Designing a minibinder for an iron-molybdenum cofactor biosynthesis domain

The target is a dinitrogenase iron-molybdenum cofactor biosynthesis domain-containing protein from Pseudomonadota, or possibly one domain of it.

Target sequence: MKIAVTSQNFRTVTAHAGKTRRFLIFDISCPCSPREVDRLDLGKEMSFHEFRGSLHPIDGVAALITGGAGEGFRVRMAQRGIELIVTGETDPVQAVIDYTQGIVKPALPHDEHEHRH

Starting binder, 73 residues: GSPEYEAKERAENPEIRAAALRYARREGQVSYARLMELLGIEYSPEANDFLDFLSDFVMDELDKEREERKRLQ

The predicted pose of the binder on its target:
Amino acid sequence: MKIAVTSQNFRTVTAHAGKTRRFLIFDISCPCSPREVDRLDLGKEMSFHEFRGSLHPIDGVAALITGGAGEGFRVRMAQRGIELIVTGETDPVQAVIDYTQGIVKPALPHDEHEHRH
Amino acid sequence: GSPEYEAKERAENPEIRAAALRYARREGQVSYARLMELLGIEYSPEANDFLDFLSDFVMDELDKEREERKRLQ
């Protein structure tokens, strides 16, 4: 079973899931010890804001973990069979561990539209 | 040199860049696992610096090509 994490810097969980082009991919076949198995660096047209195709590189993950996403994005992930997790955790490995334990730390209030200047 | 410098030098290899660019043009993306497989590289933390440099190059080339195509439409 694989879990995706939005991570524009490949170091922390980042927000703006619909605009993100970079993902960390974890395997949780052993839930207590998530293993990073891939990193995805997508072209502009493959961000969900611009994506028009039927198959997306993150299709097949059980869940997508992010620091923030809009309601429309949540609906879009549900249509793909992907559970969306919005978390205040900033460490990708810990965020995946939290997910395997059924824990979701509340996201802090942030202006998602002003994540980057 | 440093491991980062060696990773950058390796990522500037013309044959590696050509192979990575053909892959990225076909797929529209870079998967680090796929790149490792195509290049016969075993996964390691050291490989991520090399793959970061290589992915930056090929994805920048794809973005340039996409922008040029949009201007011609």

The site centers on a target strand running from Glu36 to Leu42. Gly43 and a helical stretch of Lys44, Glu45 and Met46 follow it, with Phe10, Arg21, Arg22, Glu50 and Pro57 nearby. The binder lays a short strand alongside the target's and adds contacts from its third and fourth helices.

All structures and effects here come from computed models and comparisons between them, not from measurement. Each design is compared with the working design, the best one so far, which at first is the starting binder.

Problem: What do Y32P, in the binder's third helix, and L51I and D56A, in its fourth, do together?

Solution: Predicted affinity decreases, and the complex cannot be modelled confidently. Binder Tyr32 makes backbone hydrogen bonds to target Asp38 and Arg39, which proline, lacking an amide hydrogen, could disrupt. Alanine also cannot keep binder Asp56's salt bridge to target Arg22, while binder Leu51 has no steady contact to lose. No single change can be blamed.

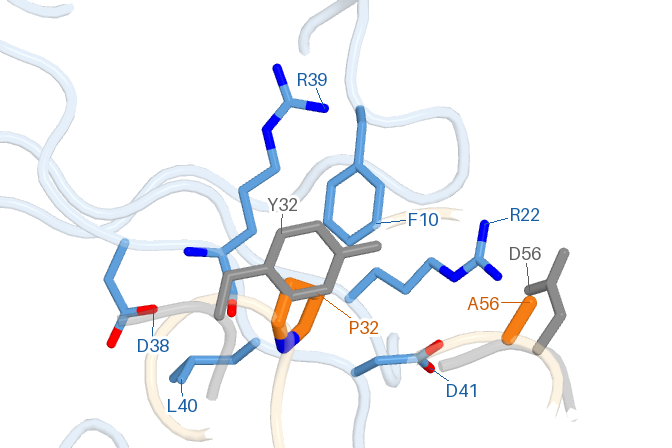
Y32P and D56A are laid onto the earlier pose, with old side chains gray, new ones orange and target residues, including Arg22, Asp38 and Arg39, blue. The close-ups each come from a single predicted structure, whose polar contacts are dashed; a bond that most other predictions lack is treated as absent in the text.

Problem: How does M59E, in the fourth helix, fare?

Solution: It decreases predicted affinity and leaves the binder's placement uncertain. Binder Met59 rests against target Asp41 and Leu42, and a carboxylate probably suits neither the acidic neighbor nor the nonpolar one.

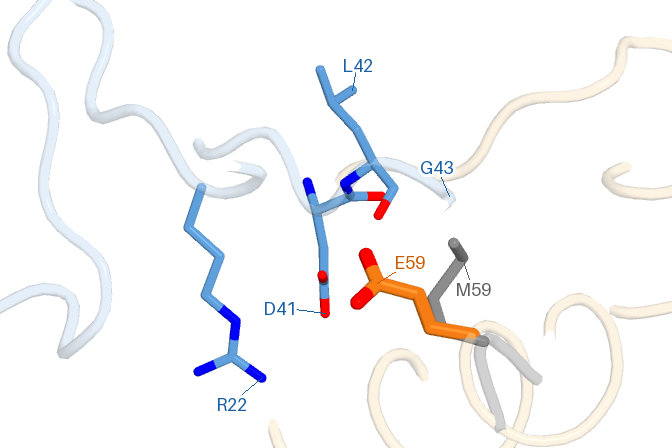
M59E is overlaid on the earlier pose beside target Asp41 and Leu42.

Problem: What follows from combining Y32F with S55Q and D63E in the fourth helix?

Solution: Predicted affinity decreases, with no reliable structure to inspect. Binder Ser55 hydrogen-bonds to target Asp41, and binder Asp63 pairs with target Arg21. Longer side chains may misalign these links, though the missing tyrosine hydroxyl could also matter.

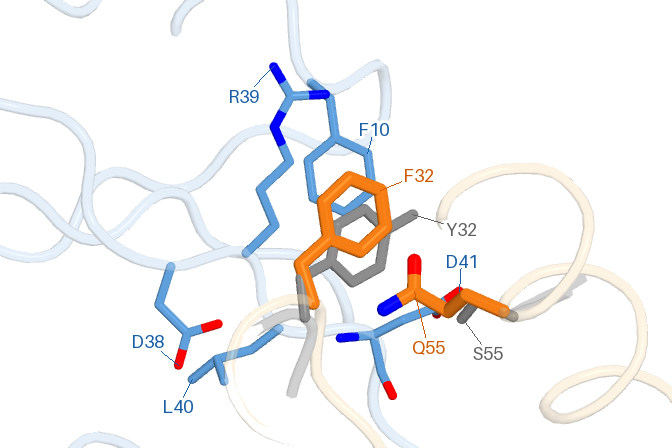
Y32F and S55Q are placed on the earlier pose near target Phe10, Arg39 and Asp41.

Problem: What is the effect of N48D, in the fourth helix?

Solution: The result is a decrease in predicted affinity and an uncertain binding geometry. Binder Asn48 lies against target Arg39, where an acid might seem welcome, so the contacts do not explain this.

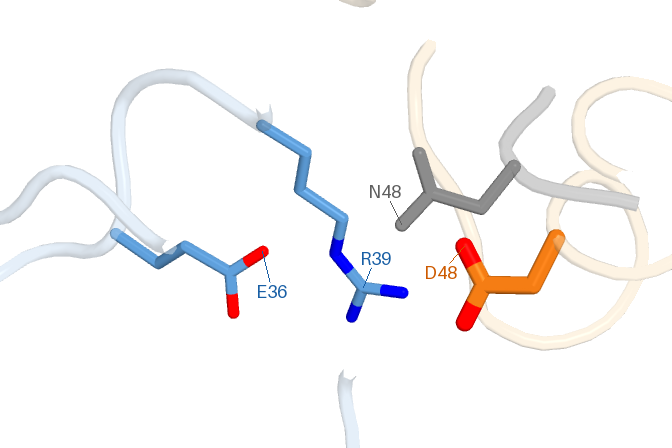
N48D is shown with target Glu36 and Arg39.

Problem: What happens with Q29E, on the binder's strand?

Solution: Predicted affinity decreases, and no dependable pose emerges. Binder Gln29 sits on target Leu42 and Pro57, a nonpolar patch where partly burying a charge is probably costly.

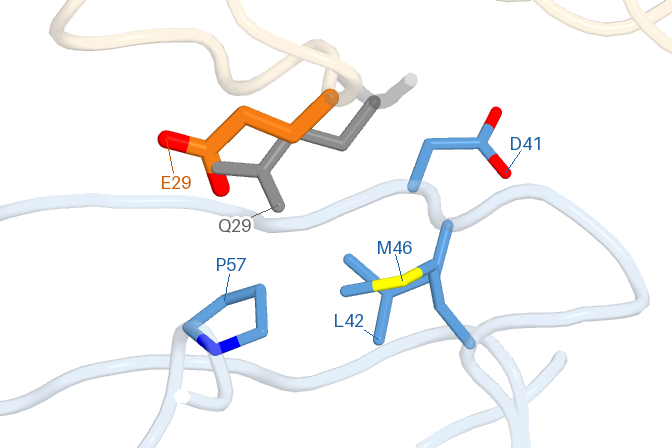
Q29E is superimposed on the earlier pose by target Leu42 and Pro57.

Problem: How does the binder respond to R66W, late in the fourth helix?

Solution: Predicted affinity increases greatly, and this becomes the working design. Binder Arg66 lies against target Lys44 and Glu45 and forms a salt bridge with the latter. Tryptophan gives up the bridge but covers both residues and reaches target Glu50, its broad ring plausibly suiting their aliphatic stems.

Elsewhere, binder Tyr32 now meets target Phe10, binder Asp63 hydrogen-bonds to the backbone of target Lys44, and binder Arg69 pairs with target Glu45. The gain may therefore reflect better seating of the whole binder.

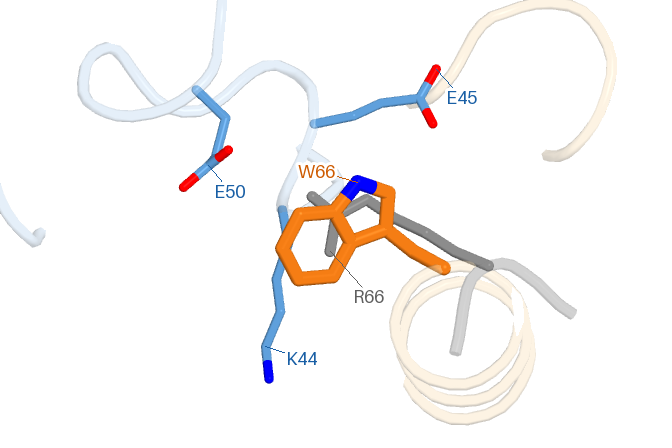
R66W is shown among target Lys44, Glu45 and Glu50.

Problem: What does Y32M do in the third helix?

Solution: It sharply decreases predicted affinity. Methionine keeps the backbone bonds to target Asp38 and Arg39 and still leans on Arg39, but it loses target Phe10. Contact between the two aromatic rings appears valuable.

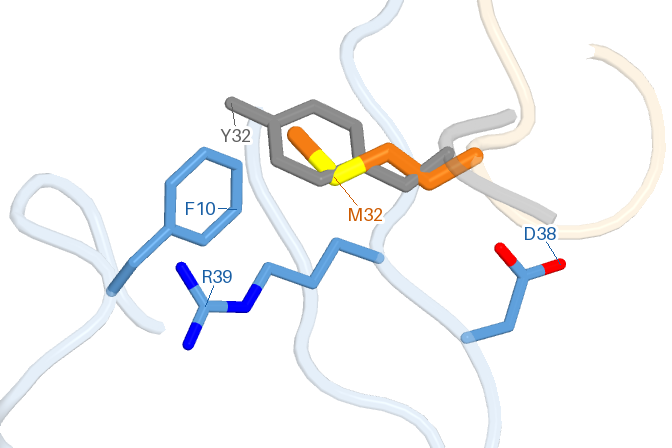
Y32M appears with target Phe10, Asp38 and Arg39.

Problem: What about A33W, one position along?

Solution: Predicted affinity is about the same, so the change is not kept. Tryptophan preserves alanine's contacts with target Asp38 and adds target Val37. A salt bridge forms between binder Lys70 and target Glu50 while one between binder Asp52 and target Arg39 disappears, so gains and losses may cancel.

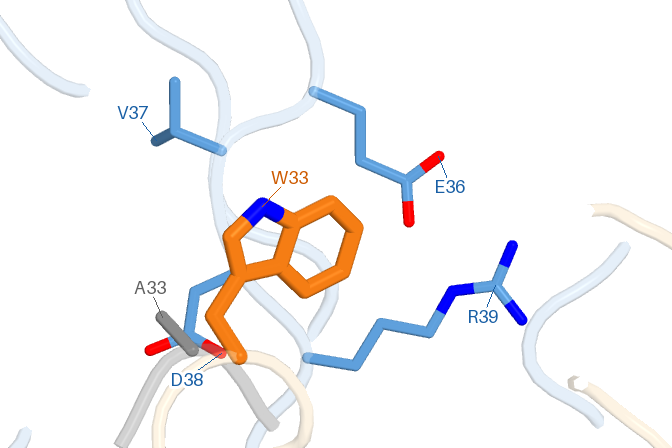
A33W is drawn beside target Val37 and Asp38.

Problem: How does Q29F, on the strand, compare?

Solution: Predicted affinity increases, and Q29F joins R66W in the working design. The target partners remain Leu42 and Pro57, but a hydrophobic ring probably matches them better than a polar amide does.

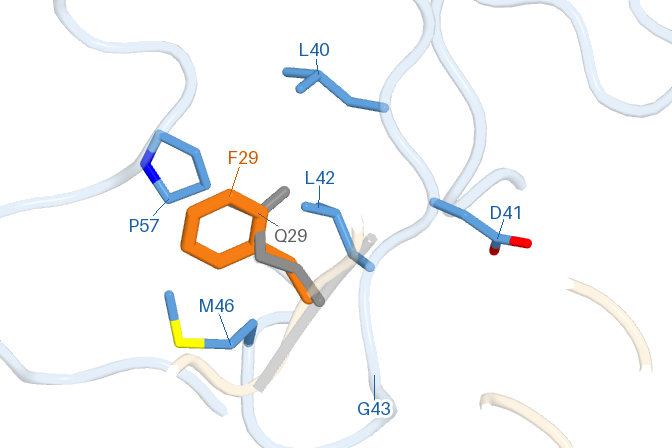
Q29F is shown with target Leu40, Leu42, Met46 and Pro57.

Problem: What comes of G28T, in the loop before the strand, together with A33Y and S55K?

Solution: Predicted affinity holds about level, and the working design stands. Binder Thr28 adds contact with target Glu45, while binder Tyr33 only repeats alanine's contacts. Binder Lys55 forms a salt bridge with target Asp41 but approaches the positive target Arg22. Possibly offsetting the gains, binder Asn48 and Asp52 lose target Arg39, and binder Asp56 loses target Arg22.

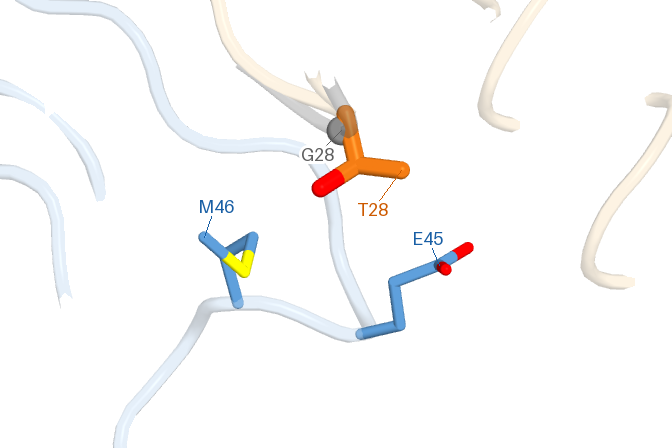
G28T appears beside target Glu45 and Met46.

Problem: What do V30R on the strand, Y43R in a binder loop and W66Y do together?

Solution: Predicted affinity decreases greatly, and the binder cannot be placed with confidence. In the working design, binder Val30 pairs its backbone with target Asp41, binder Tyr43 has no consistent target contact, and binder Trp66 covers target Lys44, Glu45 and Glu50. The arginines might disturb the binder's fold, or the smaller ring might fit less well, but these effects cannot be separated.

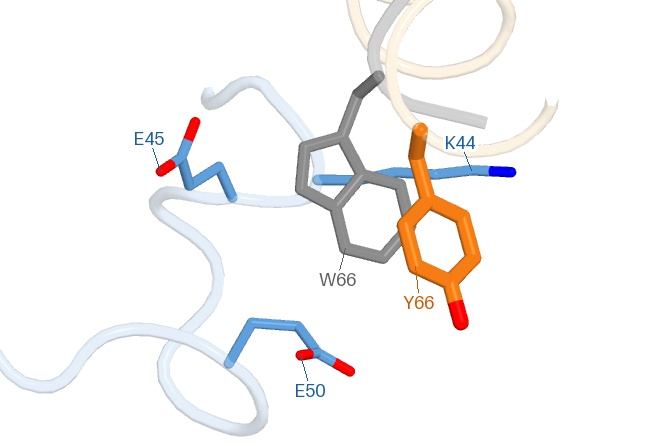
W66Y is laid onto the earlier pose with target Lys44, Glu45 and Glu50.

Problem: What does the loop change G28Y do?

Solution: There is little difference in predicted affinity, so glycine stays. Tyrosine retains the backbone bond to target Gly43 and adds packing against target Glu45 and Met46. Binder Asp63 loses its bond to the backbone of target Lys44, perhaps evening the balance.

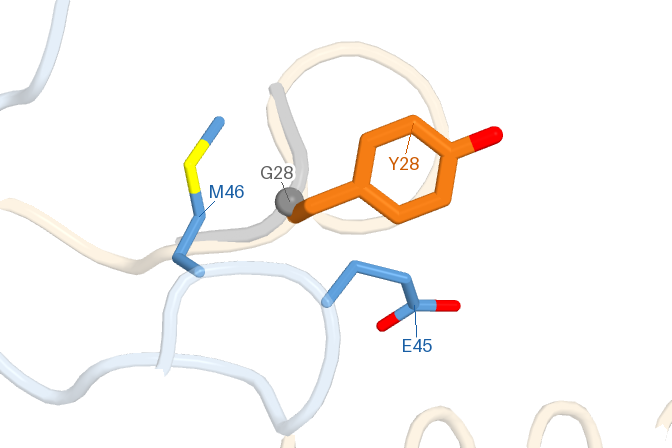
G28Y is drawn with target Glu45 and Met46.

Problem: How does a design with A19I, in the second helix, plus G28K and W66R fare?

Solution: Its predicted affinity increases, and all three changes enter the working design. Binder Lys28 keeps the bond to target Gly43 and lies along target Glu45 and Met46. Binder Arg66 replaces the ring's packing with a salt bridge to target Glu50, although it sits near the like charge of target Lys44. Binder position 19 has no steady target contact before or after, so any effect there is presumably indirect.

Meanwhile, binder Met59 loses target Leu42, and binder Asp63 loses target Lys44. No one change can take the credit, but tryptophan is evidently dispensable in this combination.

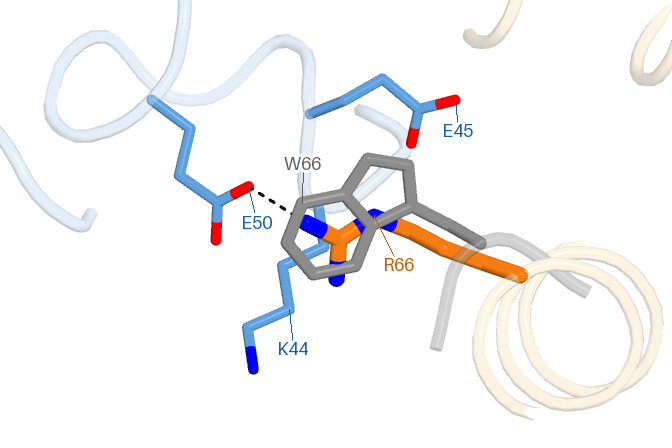
W66R is shown near target Lys44, Glu45 and Glu50.

Problem: What is the effect of Y32E, in the third helix?

Solution: Predicted affinity decreases. Like methionine, glutamate keeps the backbone bonds and the packing against target Arg39 but loses target Phe10. Binder Asp52 now touches Phe10 and binder Met59 regains target Leu42, apparently without making up for the ring.

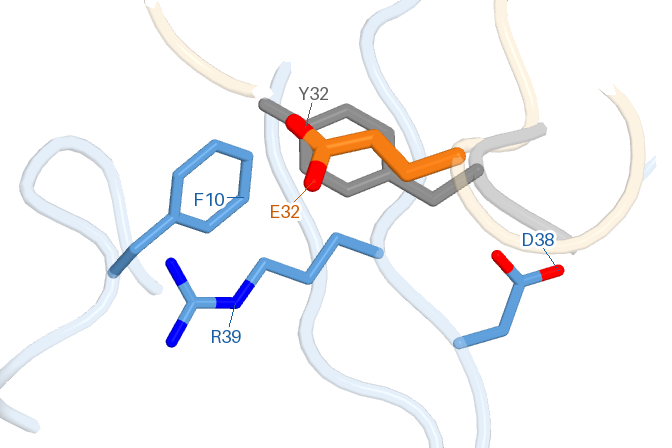
Y32E is drawn beside target Phe10, Asp38 and Arg39.

Problem: What happens with F29E, on the strand?

Solution: A large decrease in predicted affinity follows, with no trustworthy pose. Glutamate has now fared worse than both glutamine and phenylalanine here, suggesting that target Leu42 and Pro57 disfavor an acidic partner.

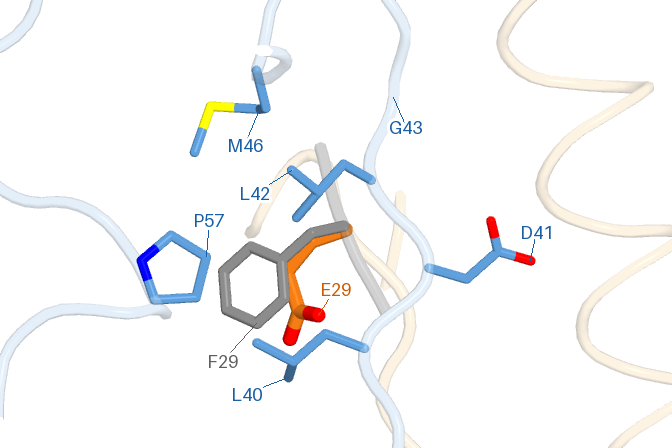
F29E is overlaid on the earlier pose near target Leu42 and Pro57.

Problem: What do F29L and A33S do alongside D52S in the fourth helix?

Solution: Predicted affinity is essentially unchanged, and none is carried forward. Binder Leu29 covers target Leu42 and Pro57 as phenylalanine does, consistent with a general preference for nonpolar groups. Binder Ser33 adds a hydrogen bond to target Asp38 and binder Met59 regains target Leu42, while binder Ser52 gives up the salt bridge to target Arg39.

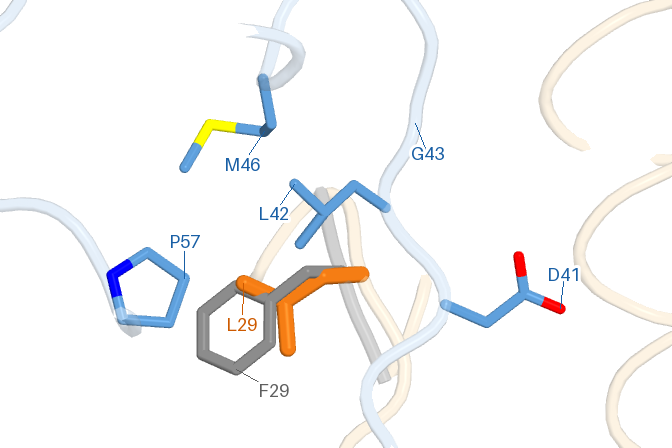
F29L appears with target Leu42, Met46 and Pro57.

Problem: How does R69A, near the end of the fourth helix, compare?

Solution: It leaves predicted affinity about where it is and is not adopted. Binder Arg69 by now only grazes target Glu45, so probably little is lost when alanine makes no lasting contact.

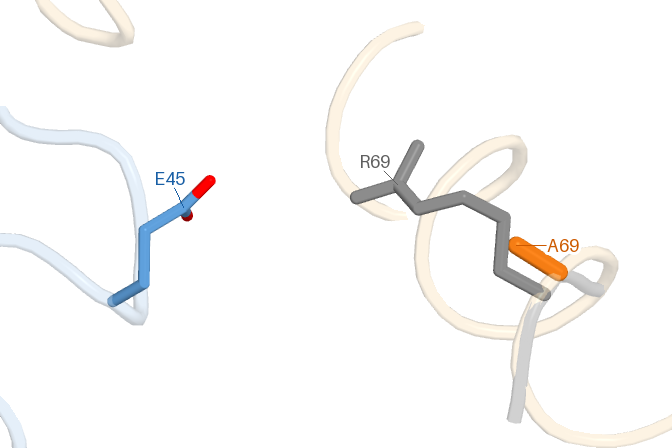
R69A is shown with target Glu45.

Problem: What follows from S31Y, on the strand, with S55K and R66Q?

Solution: Predicted affinity stays similar, and the working design is retained. Binder Tyr31 trades serine's hydrogen bond to target Asp38 for packing against target Ile25, Asp38, Leu40 and Pro57, plus a bond to the Pro57 backbone. Binder Lys55 again pairs with target Asp41 close to Arg22, and binder Gln66 rests on target Glu45 instead of bridging to Glu50.

Binder Phe29 gains target Leu40 and binder Met59 regains target Leu42. However, binder Tyr32, Ala33 and Asp56 lose their side-chain contacts with target Phe10, Asp38 and Arg22, respectively, which may cancel the additions.

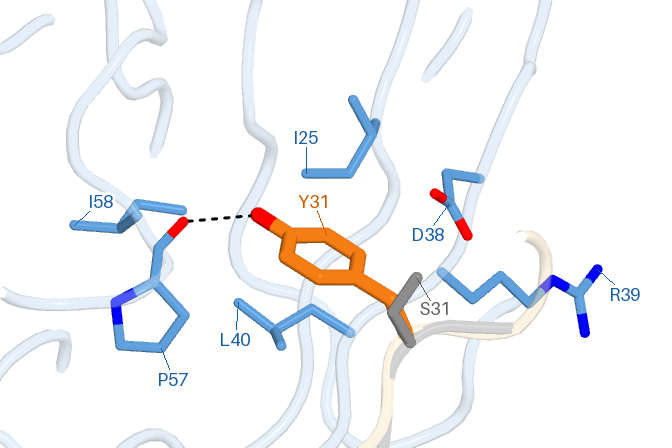
S31Y is drawn among target Ile25, Asp38, Leu40 and Pro57.

Problem: What does D52I do in the fourth helix?

Solution: Predicted affinity hardly moves, so aspartate remains. Isoleucine exchanges the salt bridge to target Arg39 for nonpolar contact with target Phe10, and binder Asn48 also loses Arg39. The two arrangements seem comparable.

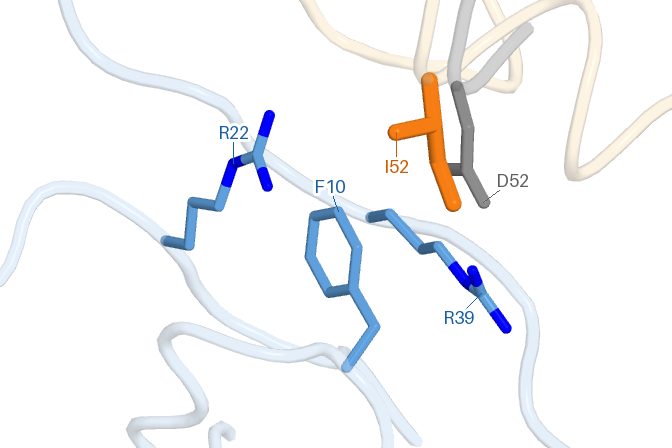
D52I appears with target Phe10, Arg22 and Arg39.

The best design overall carries A19I, G28K and Q29F, with binder position 66 back at arginine. Its predicted affinity is far above that of the start, and its interface is modelled with confidence.

Final sequence: GSPEYEAKERAENPEIRAIALRYARREKFVSYARLMELLGIEYSPEANDFLDFLSDFVMDELDKEREERKRLQ

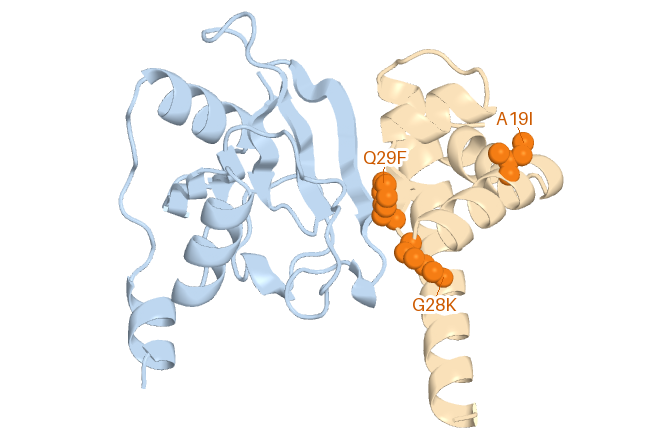
The whole final complex is shown with the target pale blue, the binder pale orange and side chains that differ from the start as orange spheres.

The predictions favor a binder whose positions 28 to 33 form backbone hydrogen bonds along target Asp38, Arg39, Asp41 and Gly43. Within that stretch, the clearest preferences are a hydrophobic side chain such as phenylalanine at position 29, over target Leu42 and Pro57, and tyrosine at position 32, against target Phe10 and Arg39.

In the binder's fourth helix, they favor Met59 and Asn48 over acidic replacements. The best design also keeps binder Ser55, Asp56 and Asp63 opposite target Asp41, Arg22 and Arg21, though none is tested alone. Binder position 66 depends on context: tryptophan is strongly favored in the starting sequence, yet arginine serves well alongside Ile19, Lys28 and Phe29. Binder positions 33, 52 and 69 appear tolerant.

The predictions argue against glutamate at binder positions 29 and 59, aspartate at 48 and removal of the ring at 32. They also give little reward for extra bulk when its new contacts come at the expense of existing ones.